# Antibody swaps against an Aminobacter DnaJ-class chaperone

The target was a DnaJ-class molecular chaperone from Aminobacter, possibly just one domain of it: MTGTALYEVLGVGRNATPDEINNAYVEKVSNLPNCGISGLIVKVFGLKYHFDYAYSVLGNASKRSLYDAEPDKFDSATPNYLGF

The starting antibody Fv, numbered sequentially along each chain, was: VH: DVQLQESGPSLVKPSQTLSLTCSVTGDSVTIGVLSWIRKFPGNRLEYMGYVFLDGILDYNPSLKSRISITRDTSKNQYYLDLNSVTTEDTATYYCANVMKDYWGQGTLVTVSA VL: DIVLTQSPATLSVTPGNSVSLSCRASQSVLISLHWYQQKSHESPRLLIKYTSHLDSGIPSRFRGRGRGTRFRLSINSVETEDFGMYFCQQDFLDNYTFGGGTKLEIK

Co-folded model of the target and the binder:
């Protein structure tokens, strides 16, 4: 769903509070695996970028309001997650 | 379990190409991402670029016109070519996976006439 | 690029005393700030990842904290093996930059 893509990246609902968004981001990036399997490392880098991007939008009140109003103007591709 | 070692010439003349090799010993799958990083005489570090095991590359934009990072998976070797060097490219060059704390020992390359 | 400014450039300390090193980012990097140590004639060594998480094998006298644009590395009761260079590094949104470093030296 286009209007919820960044919320789905962080695993929170559209009505999440700023604190819930912040905690979800911190949990996602803090628990990223640091393993040496090349395929997993590639996906971990992709996941981190998408977590960073989602929080850069949803963690900023002005950008969040813009996203909620016009989600199509933001990059909203959801990465394929492996157990995150 | 993984060791990285840089090799190549220690002296390069201006306008030439600096070519370095990073040899990986041990379990090359655990490397994953290989980066080239250099340390200038003033202790500044610069991230030059990286390559994933699947061949995806990214270069520092400031070097993009001069840099090439390649690999030979059959030899577990990664290569750095930096074209058209000047004395400002004098630095210690490292290959590394920074987040996994795998670093080579570094090789000093001096660019001098 | 996000600029990381480290201060002080040099910090002289007597072993046994505690120190604190600063890293300031030109824009928020959230918690994507990592700390490295480099001793003379050695390669850099990861100390702390994601602001405050000690890497495996790093002594507990090292402690990181901060968020956004202001970060600190603390070393309680500096030991003689702690002297060397300390670098902060960030990787927010695939932007990879290093700070200029702080030299920790014996007073």
């Amino acid at each position: 769903m286009t209007g919820t893509a960044l919320y789905e990246v962080l695993g929170v609902g559209r009505n999440a509070t700023p604190d819930e968004i912040n905690n979800a981001y911190v949990e996602k990036v803090s628990n990223l695996p640091n393993c040496g399997i090349s395929g997993l490392i590639v996906k971990v880098f992709g996941l981190k970028y998408h977590f960073d991007y989602a929080y850069s939008v949803l963690g900023n009140a002005s950008k969040r309001s813009l996203y909620d109003a016009e989600p199509d103007k933001f990059d909203s591709a959801t990465p394929n997650y492996l157990g995150f | 379990d993984v060791q990285l070692q840089e090799s190549g010439p220690s002296l390069v003349k201006p306008s030439q190409t600096l070519s370095l090799t990073c040899s990986v010993t041990g379990d090359s799958v655990t490397i994953g991402v290989l980066s080239w990083i250099r340390k200038f005489p003033g202790n500044r570090l610069e991230y030059m670029g990286y390559v994933f095991l699947d061949g995806i590359l990214d270069y520092n934009p400031s070097l993009k016109s001069r840099i090439s990072i390649t690999r030979d998976t059959s030899k577990n070797q990664y290569y750095l070519d930096l074209n058209s060097v000047t004395t400002e490219d004098t630095a210690t060059y490292y290959c590394a996976n920074v987040m996994k704390d795998y670093w080579g020992q570094g090789t000093l390359v001096t660019v001098s006439a | 690029d996000i600029v990381l400014t480290q201060s002080p450039a040099t910090l002289s300390v007597t072993p046994g005393n505690s120190v604190s090193l600063s890293c300031r980012a030109s824009q928020s990097v959230l918690i994507s700030l990592h700390w490295y140590q480099q001793k003379s004639h050695e390669s850099p060594r990861l100390l702390i990842k994601y602001t405050s998480h000690l890497d495996s094998g790093i002594p507990s006298r090292f402690r990181g904290r901060g968020r956004g644009t202001r970060f600190r590395l603390s070393i309680n009761s500096v030991e003689t093996e702690d002297f060397g260079m300390y670098f902060c590094q960030q990787d927010f949104l695939d932007n990879y930059t290093f700070g200029g470093g702080t030299k920790l030296e014996i007073k």

Every structure and every effect on binding here was a computed prediction, and none was measured.

## 1. Light 92 and 94

Changing light phenylalanine 92 to glutamine and light aspartate 94 to glutamine, both in CDR-L3, was expected to hurt binding. The loop gave up an aromatic ring and a negative charge. Neither the starting design nor this mutant could be placed reliably on the target, so contacts offered no explanation.

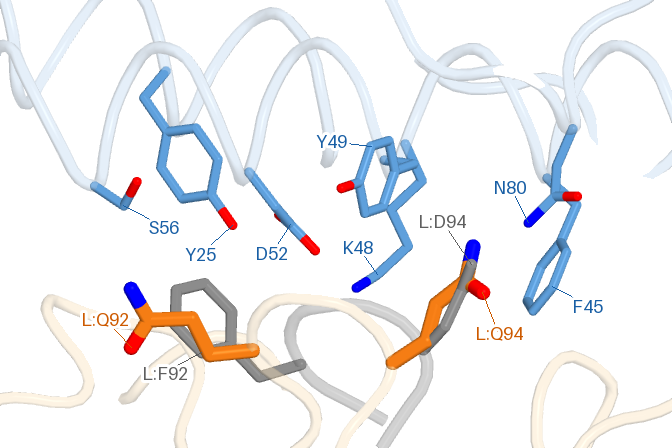
Light Phe92 and Asp94 to glutamine near target Tyr25, Tyr49 and Asp52, with old side chains gray, new ones orange and target residues blue. Dashes in these pictures mark polar contacts in a single prediction; a bond that most other predictions lack is treated as absent in the text.

## 2. Light 50 and 93

The next mutant took light tyrosine 50 to tryptophan in CDR-L2 and light leucine 93 to isoleucine in CDR-L3, and was expected to hurt. One swap enlarged a ring and the other moved a branch closer to the backbone. With the binding position still uncertain, neither could be singled out.

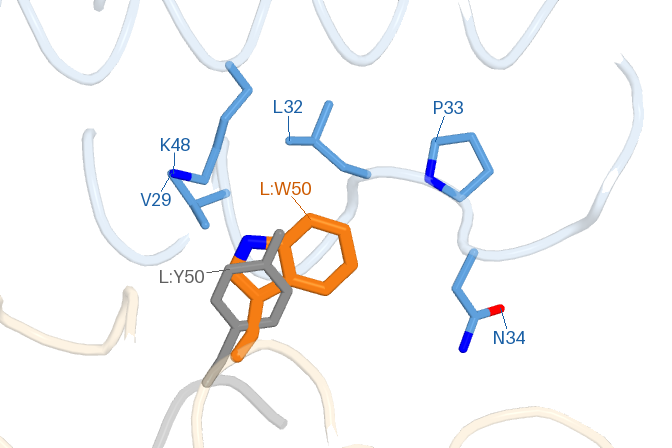
Light Tyr50 to tryptophan, with target Val29, Leu32, Asn34 and Lys48.

## 3. Light 93

On its own, light leucine 93 to proline was expected to hurt. Proline restricts the backbone, removes its NH donor and has less hydrophobic reach than leucine. Any of these might have mattered in CDR-L3, but there was no dependable model of the complex to check.

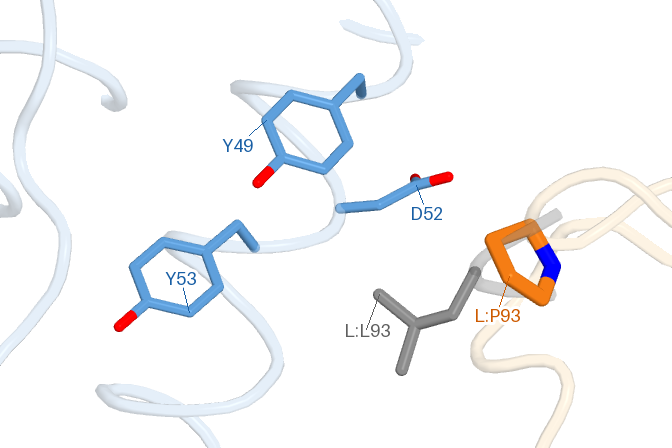
Light Leu93 to proline, with target Tyr49, Asp52 and Tyr53.

## 4. Heavy 56 and light 94

Heavy isoleucine 56 to threonine in CDR-H2, paired with light aspartate 94 to proline in CDR-L3, was also expected to hurt. The first added polarity, and the second removed a charge and stiffened its loop. Placement stayed unresolved, leaving the cause open, and the starting design remained the best design so far.

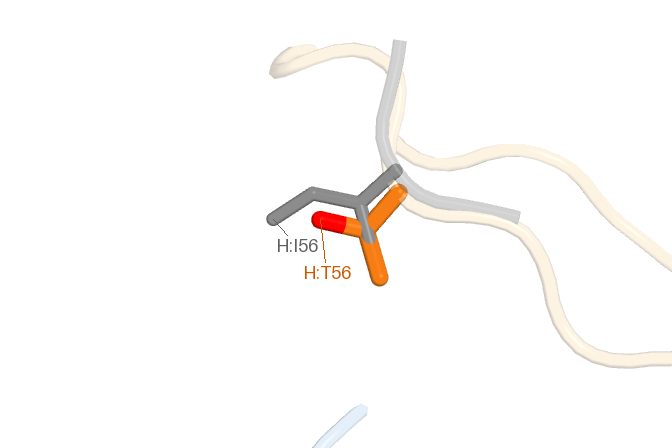
Heavy Ile56 to threonine, with the old binder laid onto the new pose and no target residue near enough to draw.

## 5. Heavy 30 and light 32, 91 and 92

This mutant combined heavy threonine 30 to asparagine (CDR-H1), light serine 32 to asparagine (CDR-L1), and light aspartate 91 to proline and phenylalanine 92 to tyrosine (CDR-L3). The set was expected to hurt and was dropped. It gave no trustworthy contacts, and the result said little about any one swap.

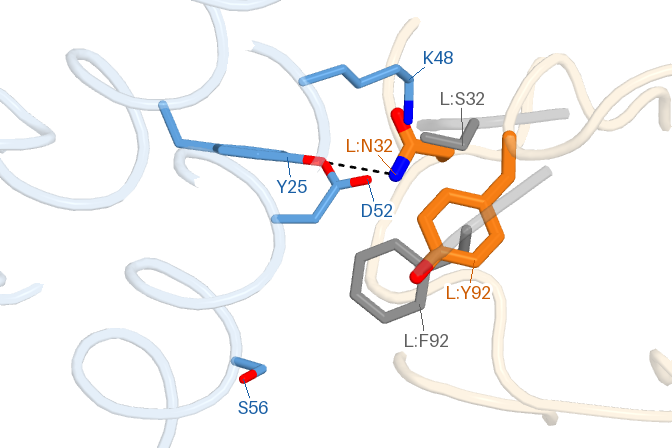
Light Ser32 to asparagine and Phe92 to tyrosine, with target Tyr25, Lys48, Asp52 and Ser56.

## 6. Light 30

Shortening light leucine 30 to valine in CDR-L1 was expected to help. The antibody now had a credible position on the target, with light Val30 against the rings of target Tyr25 and Tyr55, both on helices. A compact hydrophobic group probably fitted there more easily than leucine, although leucine's own contacts were unknown. This became the best design so far.

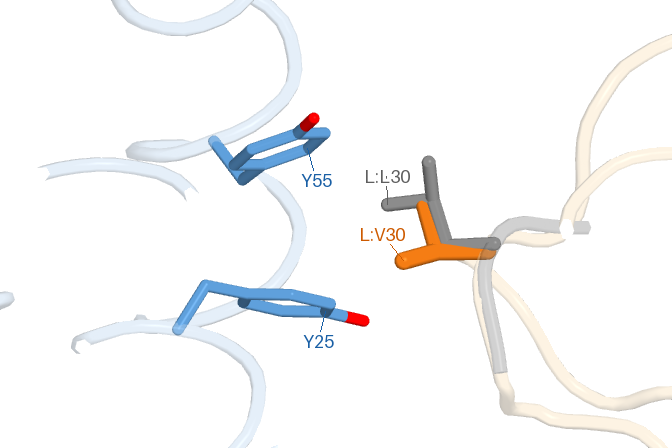
Light Leu30 to valine, with target Tyr25 and Tyr55.

## 7. Light 31 and 93

Light isoleucine 31 to valine (CDR-L1) with light leucine 93 to tyrosine (CDR-L3) was expected to hurt badly. Light Ile31 had rested on target Val26 and Val29. Light Leu93 had lain against target Tyr49, Asp52 and Tyr53, with a backbone hydrogen bond to Asp52. The mutant lost its defined placement, perhaps because valine underfilled one site, tyrosine crowded the other, or both.

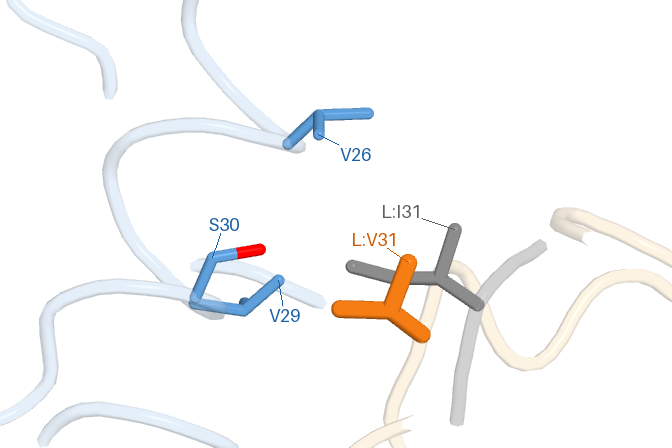
Light Ile31 to valine, laid onto the earlier pose, with target Val26, Val29 and Ser30.

## 8. Light 30

A single swap, light valine 30 to arginine, was expected to hurt a great deal. Valine's contact with target Tyr25 and Tyr55 gave way to a complex that could not be modelled with confidence. A long, charged side chain apparently suited this spot poorly. Since valine had also beaten leucine, small size looked important.

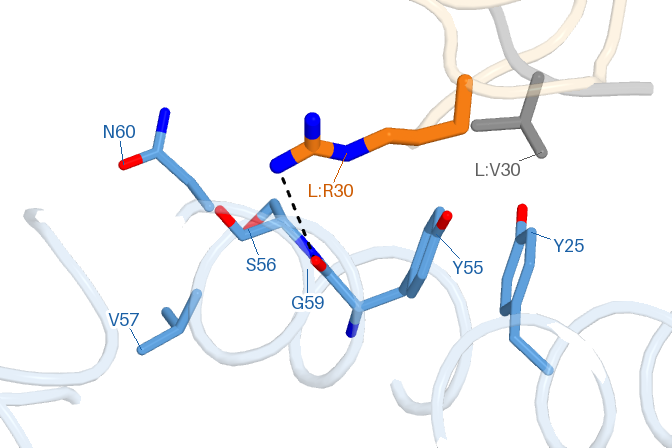
Light Val30 to arginine, with target Tyr25, Tyr55 and Ser56.

## 9. Heavy 50

Heavy tyrosine 50 to tryptophan in CDR-H2 was expected to make little difference. Tyrosine had only grazed target Phe84, and tryptophan found no consistent partner. There seemed to be little to lose and nothing for the bigger ring to gain, so tyrosine stayed.

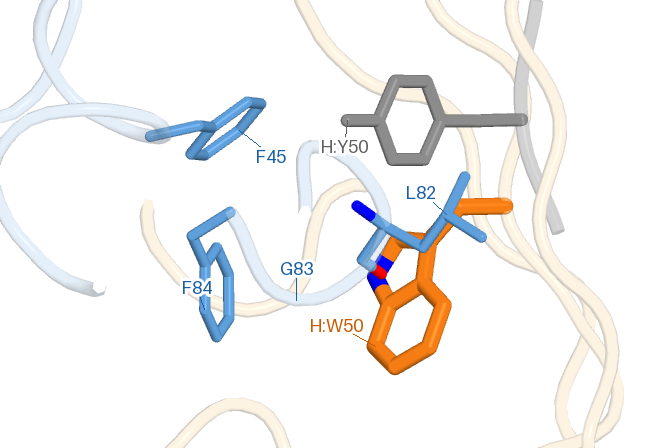
Heavy Tyr50 to tryptophan, with target Phe45, Leu82 and Phe84.

## 10. Light 50 and 96

Together, light tyrosine 50 to arginine (CDR-L2) and light tyrosine 96 to tryptophan (CDR-L3) were expected to help, and both were carried forward. Light Tyr50 had leaned on target Lys48, whereas arginine brushed target Val29, Ser30, Leu32 and Asn34. Light Tyr96 had lacked a steady contact, but tryptophan reached target Phe45.

The new aromatic pairing was a plausible source of the gain. However, the antibody also shifted and light Phe92 picked up target Tyr25, so the credit could not be divided.

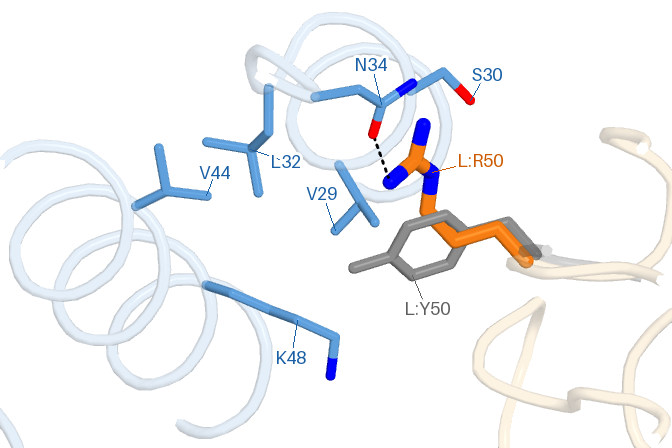
Light Tyr50 to arginine, with target Val29, Ser30, Leu32, Asn34 and Lys48.

## 11. Heavy 100 and light 92

Heavy lysine 100 to leucine (CDR-H3) plus light phenylalanine 92 to tyrosine (CDR-L3) was expected to help, giving a new best design so far. Lysine had sat against target Gly36, while leucine lightly touched Gly36 and Ile41. At light 92, phenylalanine had contacted target Tyr25, Asp52 and Ser56, and tyrosine kept only Asp52.

These sparser contacts did not explain the gain. Light Tyr92 had also appeared in the discarded fifth mutant, with different companions.

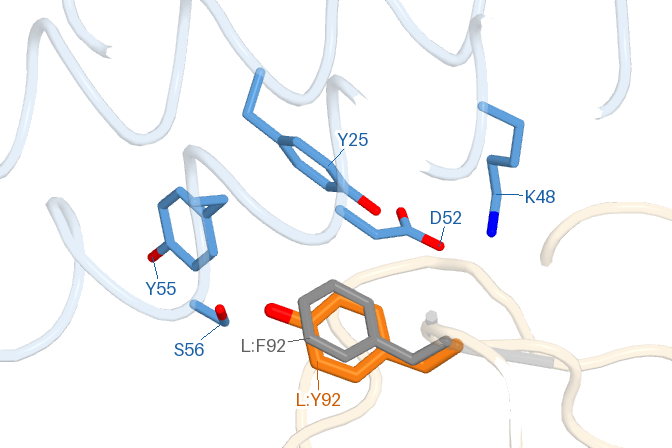
Light Phe92 to tyrosine, with target Tyr25, Asp52 and Ser56.

## 12. Heavy 32 and 99

No real change was expected from heavy glycine 32 to phenylalanine (CDR-H1) with heavy methionine 99 to tryptophan (CDR-H3). Glycine had skimmed target Ile41 and Val42, whereas phenylalanine met the loop residue Ile37, as did heavy Tyr102. Tryptophan kept methionine's contact with target Phe45 and added Ile41 and Val44. Broader hydrophobic coverage was apparently not enough, and the pair was not adopted.

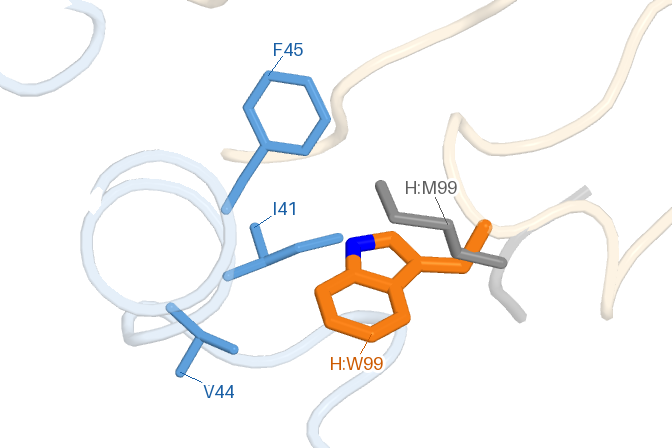
Heavy Met99 to tryptophan, with target Ile41, Val44 and Phe45.

## 13. Heavy 57 and light 30, 91 and 93

Heavy leucine 57 to glycine (CDR-H2) came with light valine 30 to phenylalanine, aspartate 91 to isoleucine and leucine 93 to arginine. This mutant was expected to hurt severely, and its placement became uncertain.

Heavy Leu57 had no regular partner, so the light swaps were likelier causes. Light Asp91 had held target Lys48 through a salt bridge and a backbone hydrogen bond, and isoleucine cannot pair with a charge. The other two put larger groups where light Val30 and Leu93 had nestled against target tyrosines.

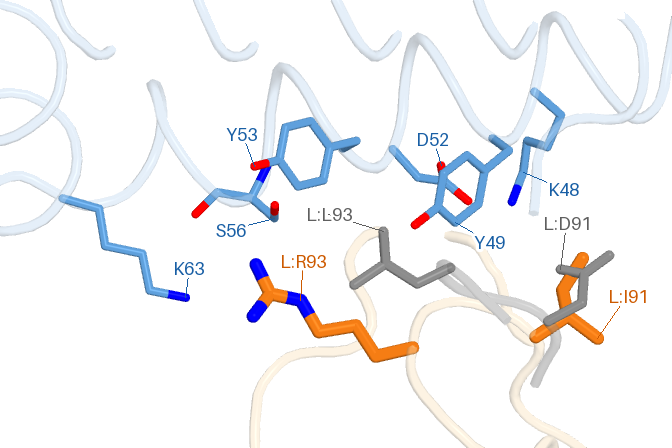
Light Leu93 to arginine and Asp91 to isoleucine, laid onto the earlier pose, with target Lys48, Tyr49, Asp52 and Tyr53.

## 14. Heavy 54 and light 50

Swapping heavy aspartate 54 to methionine (CDR-H2) and light arginine 50 to aspartate was expected to hurt greatly. Heavy Asp54 had made no lasting contact, while light Arg50 had lain against target Val29. No reliable complex remained. Shortening the arginine and reversing its charge was the more obvious suspect, though it was not tested alone.

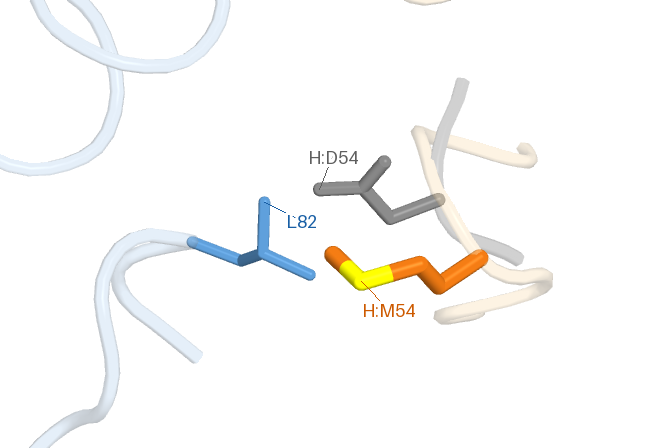
Heavy Asp54 to methionine, laid onto the earlier pose, with target Leu82.

## 15. Heavy 31, 33, 56 and 100

Four heavy swaps came together: isoleucine 31 to glutamine and valine 33 to leucine in CDR-H1, isoleucine 56 to valine, and leucine 100 to arginine. They were expected to leave binding about the same and were not kept.

Heavy Gln31 gained target Ser38, and heavy Arg100 settled on target Ile41, which leucine had only brushed. Meanwhile heavy 33 lost its faint contact with Ile41, and heavy 56 lost target Leu82. These changes may have cancelled, or each may have mattered little.

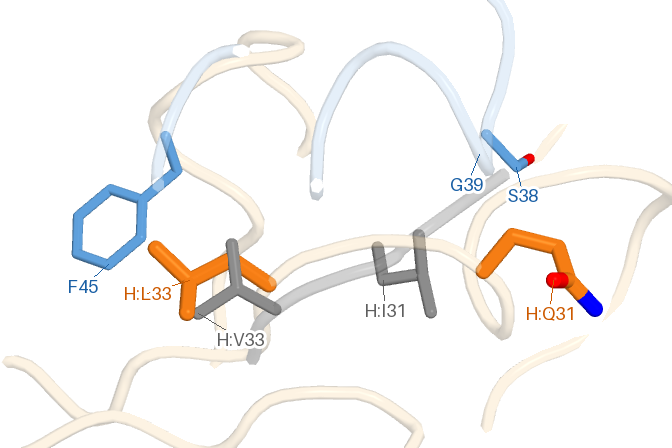
Heavy Ile31 to glutamine and Val33 to leucine, with the old binder laid onto the new pose, near target Ser38, Gly39 and Phe45.

## 16. Heavy 32, 33 and 99 and light 51

Heavy glycine 32 to phenylalanine and methionine 99 to tryptophan returned, joined by heavy valine 33 to alanine and light threonine 51 to serine (CDR-L2). The combination was expected to help and became the best design so far.

The antibody shifted, and heavy Trp99 spread beyond methionine's partner, target Phe45, to Cys35, Ile41, Val44 and Lys48. Heavy Phe32 lay on target Ser38 and Gly39, where glycine had grazed Ile41 and Val42. Heavy Val2 and Ile31 gained target Ile37 and heavy Val98 gained Ile41, while light Asp94 lost Tyr49.

Neither heavy Ala33 nor light Ser51 held a steady target contact, yet only these swaps distinguished this mutant from the twelfth. Trimming heavy 33, which had brushed Ile41, may have made room for the rings, though light Ser51 could have contributed too.

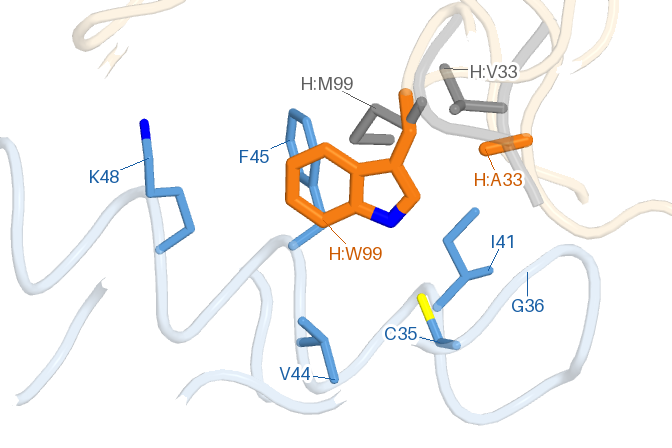
Heavy Met99 to tryptophan and Val33 to alanine, with target Cys35, Ile41, Val44, Phe45 and Lys48.

## 17. Heavy 97 and light 32, 91 and 92

Heavy asparagine 97 to tyrosine (CDR-H3), with light serine 32 to tyrosine, aspartate 91 to tyrosine and tyrosine 92 to arginine, was expected to hurt substantially. Heavy Asn97 had only skimmed target Gly36 and Ile37. Light Ser32 and Asp91, however, had both bonded to target Lys48, and light Tyr92 had contacted Asp52 and hydrogen-bonded to the Ser56 backbone. Disrupting this polar network probably explained why the mutant had no settled position.

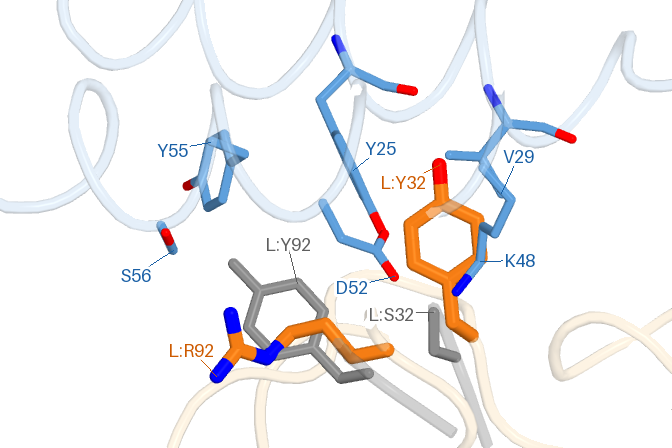
Light Ser32 to tyrosine and Tyr92 to arginine, laid onto the earlier pose, with target Lys48, Asp52 and Ser56.

## 18. Heavy 56 and light 50

Heavy isoleucine 56 to glycine with light arginine 50 to phenylalanine was expected to hurt sharply. Heavy Ile56 had rested on target Tyr81. Light Arg50 had contacted target Val29 and hydrogen-bonded to the backbones of Val29 and Leu32. Glycine has no side chain and a phenyl ring cannot donate those bonds, so either swap might have caused the loss of a dependable placement.

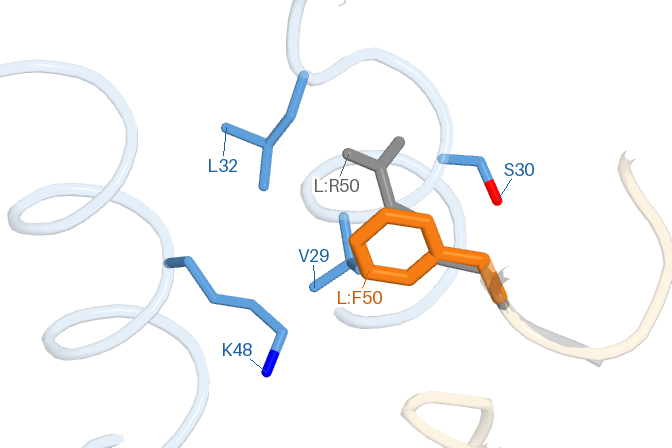
Light Arg50 to phenylalanine, laid onto the earlier pose, with target Val29, Ser30, Leu32 and Lys48.

## The overall best design

The sixteenth mutant finished best, with a confidently modelled interface and far better predicted binding than the start. It carried heavy Phe32, Ala33, Trp99 and Leu100, and light Val30, Arg50, Ser51, Tyr92 and Trp96.

Its sequence was: VH: DVQLQESGPSLVKPSQTLSLTCSVTGDSVTIFALSWIRKFPGNRLEYMGYVFLDGILDYNPSLKSRISITRDTSKNQYYLDLNSVTTEDTATYYCANVWLDYWGQGTLVTVSA VL: DIVLTQSPATLSVTPGNSVSLSCRASQSVVISLHWYQQKSHESPRLLIKRSSHLDSGIPSRFRGRGRGTRFRLSINSVETEDFGMYFCQQDYLDNWTFGGGTKLEIK

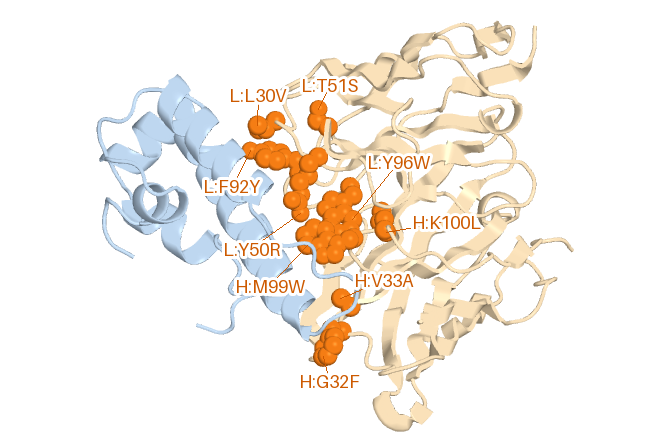
The final complex, with the target pale blue, the binder pale orange and side chains that differ from the start as orange spheres.

## What this target wanted

The predictions favored compact aliphatic side chains against the target's helical tyrosines and valines: light Val30 on Tyr25 and Tyr55, light Ile31 on Val26 and Val29, and light Leu93 on Tyr49 and Tyr53. Valine at light 30 was the only gain traced to a single swap.

Around target Ile41 and Phe45, they favored large hydrophobic groups, with heavy Trp99 and light Trp96 alongside heavy Tyr50, Phe52 and Val98. Heavy Trp99 and Phe32 were expected to help only when heavy Ala33 and light Ser51 came with them.

Polar groups needed matching partners. The favored arrangement had light Ser32 and Asp91 on target Lys48, light Tyr92 bonded to the Ser56 backbone, and light Arg50 bonded to the Val29 and Leu32 backbones.

The predictions argued against long or bulky residues at light 30, against replacing light Leu93 or Asp91, and against aromatic or acidic residues in place of light Arg50. Apart from arginine at light 30 and proline at light 93, those warnings came from combined swaps and were less certain.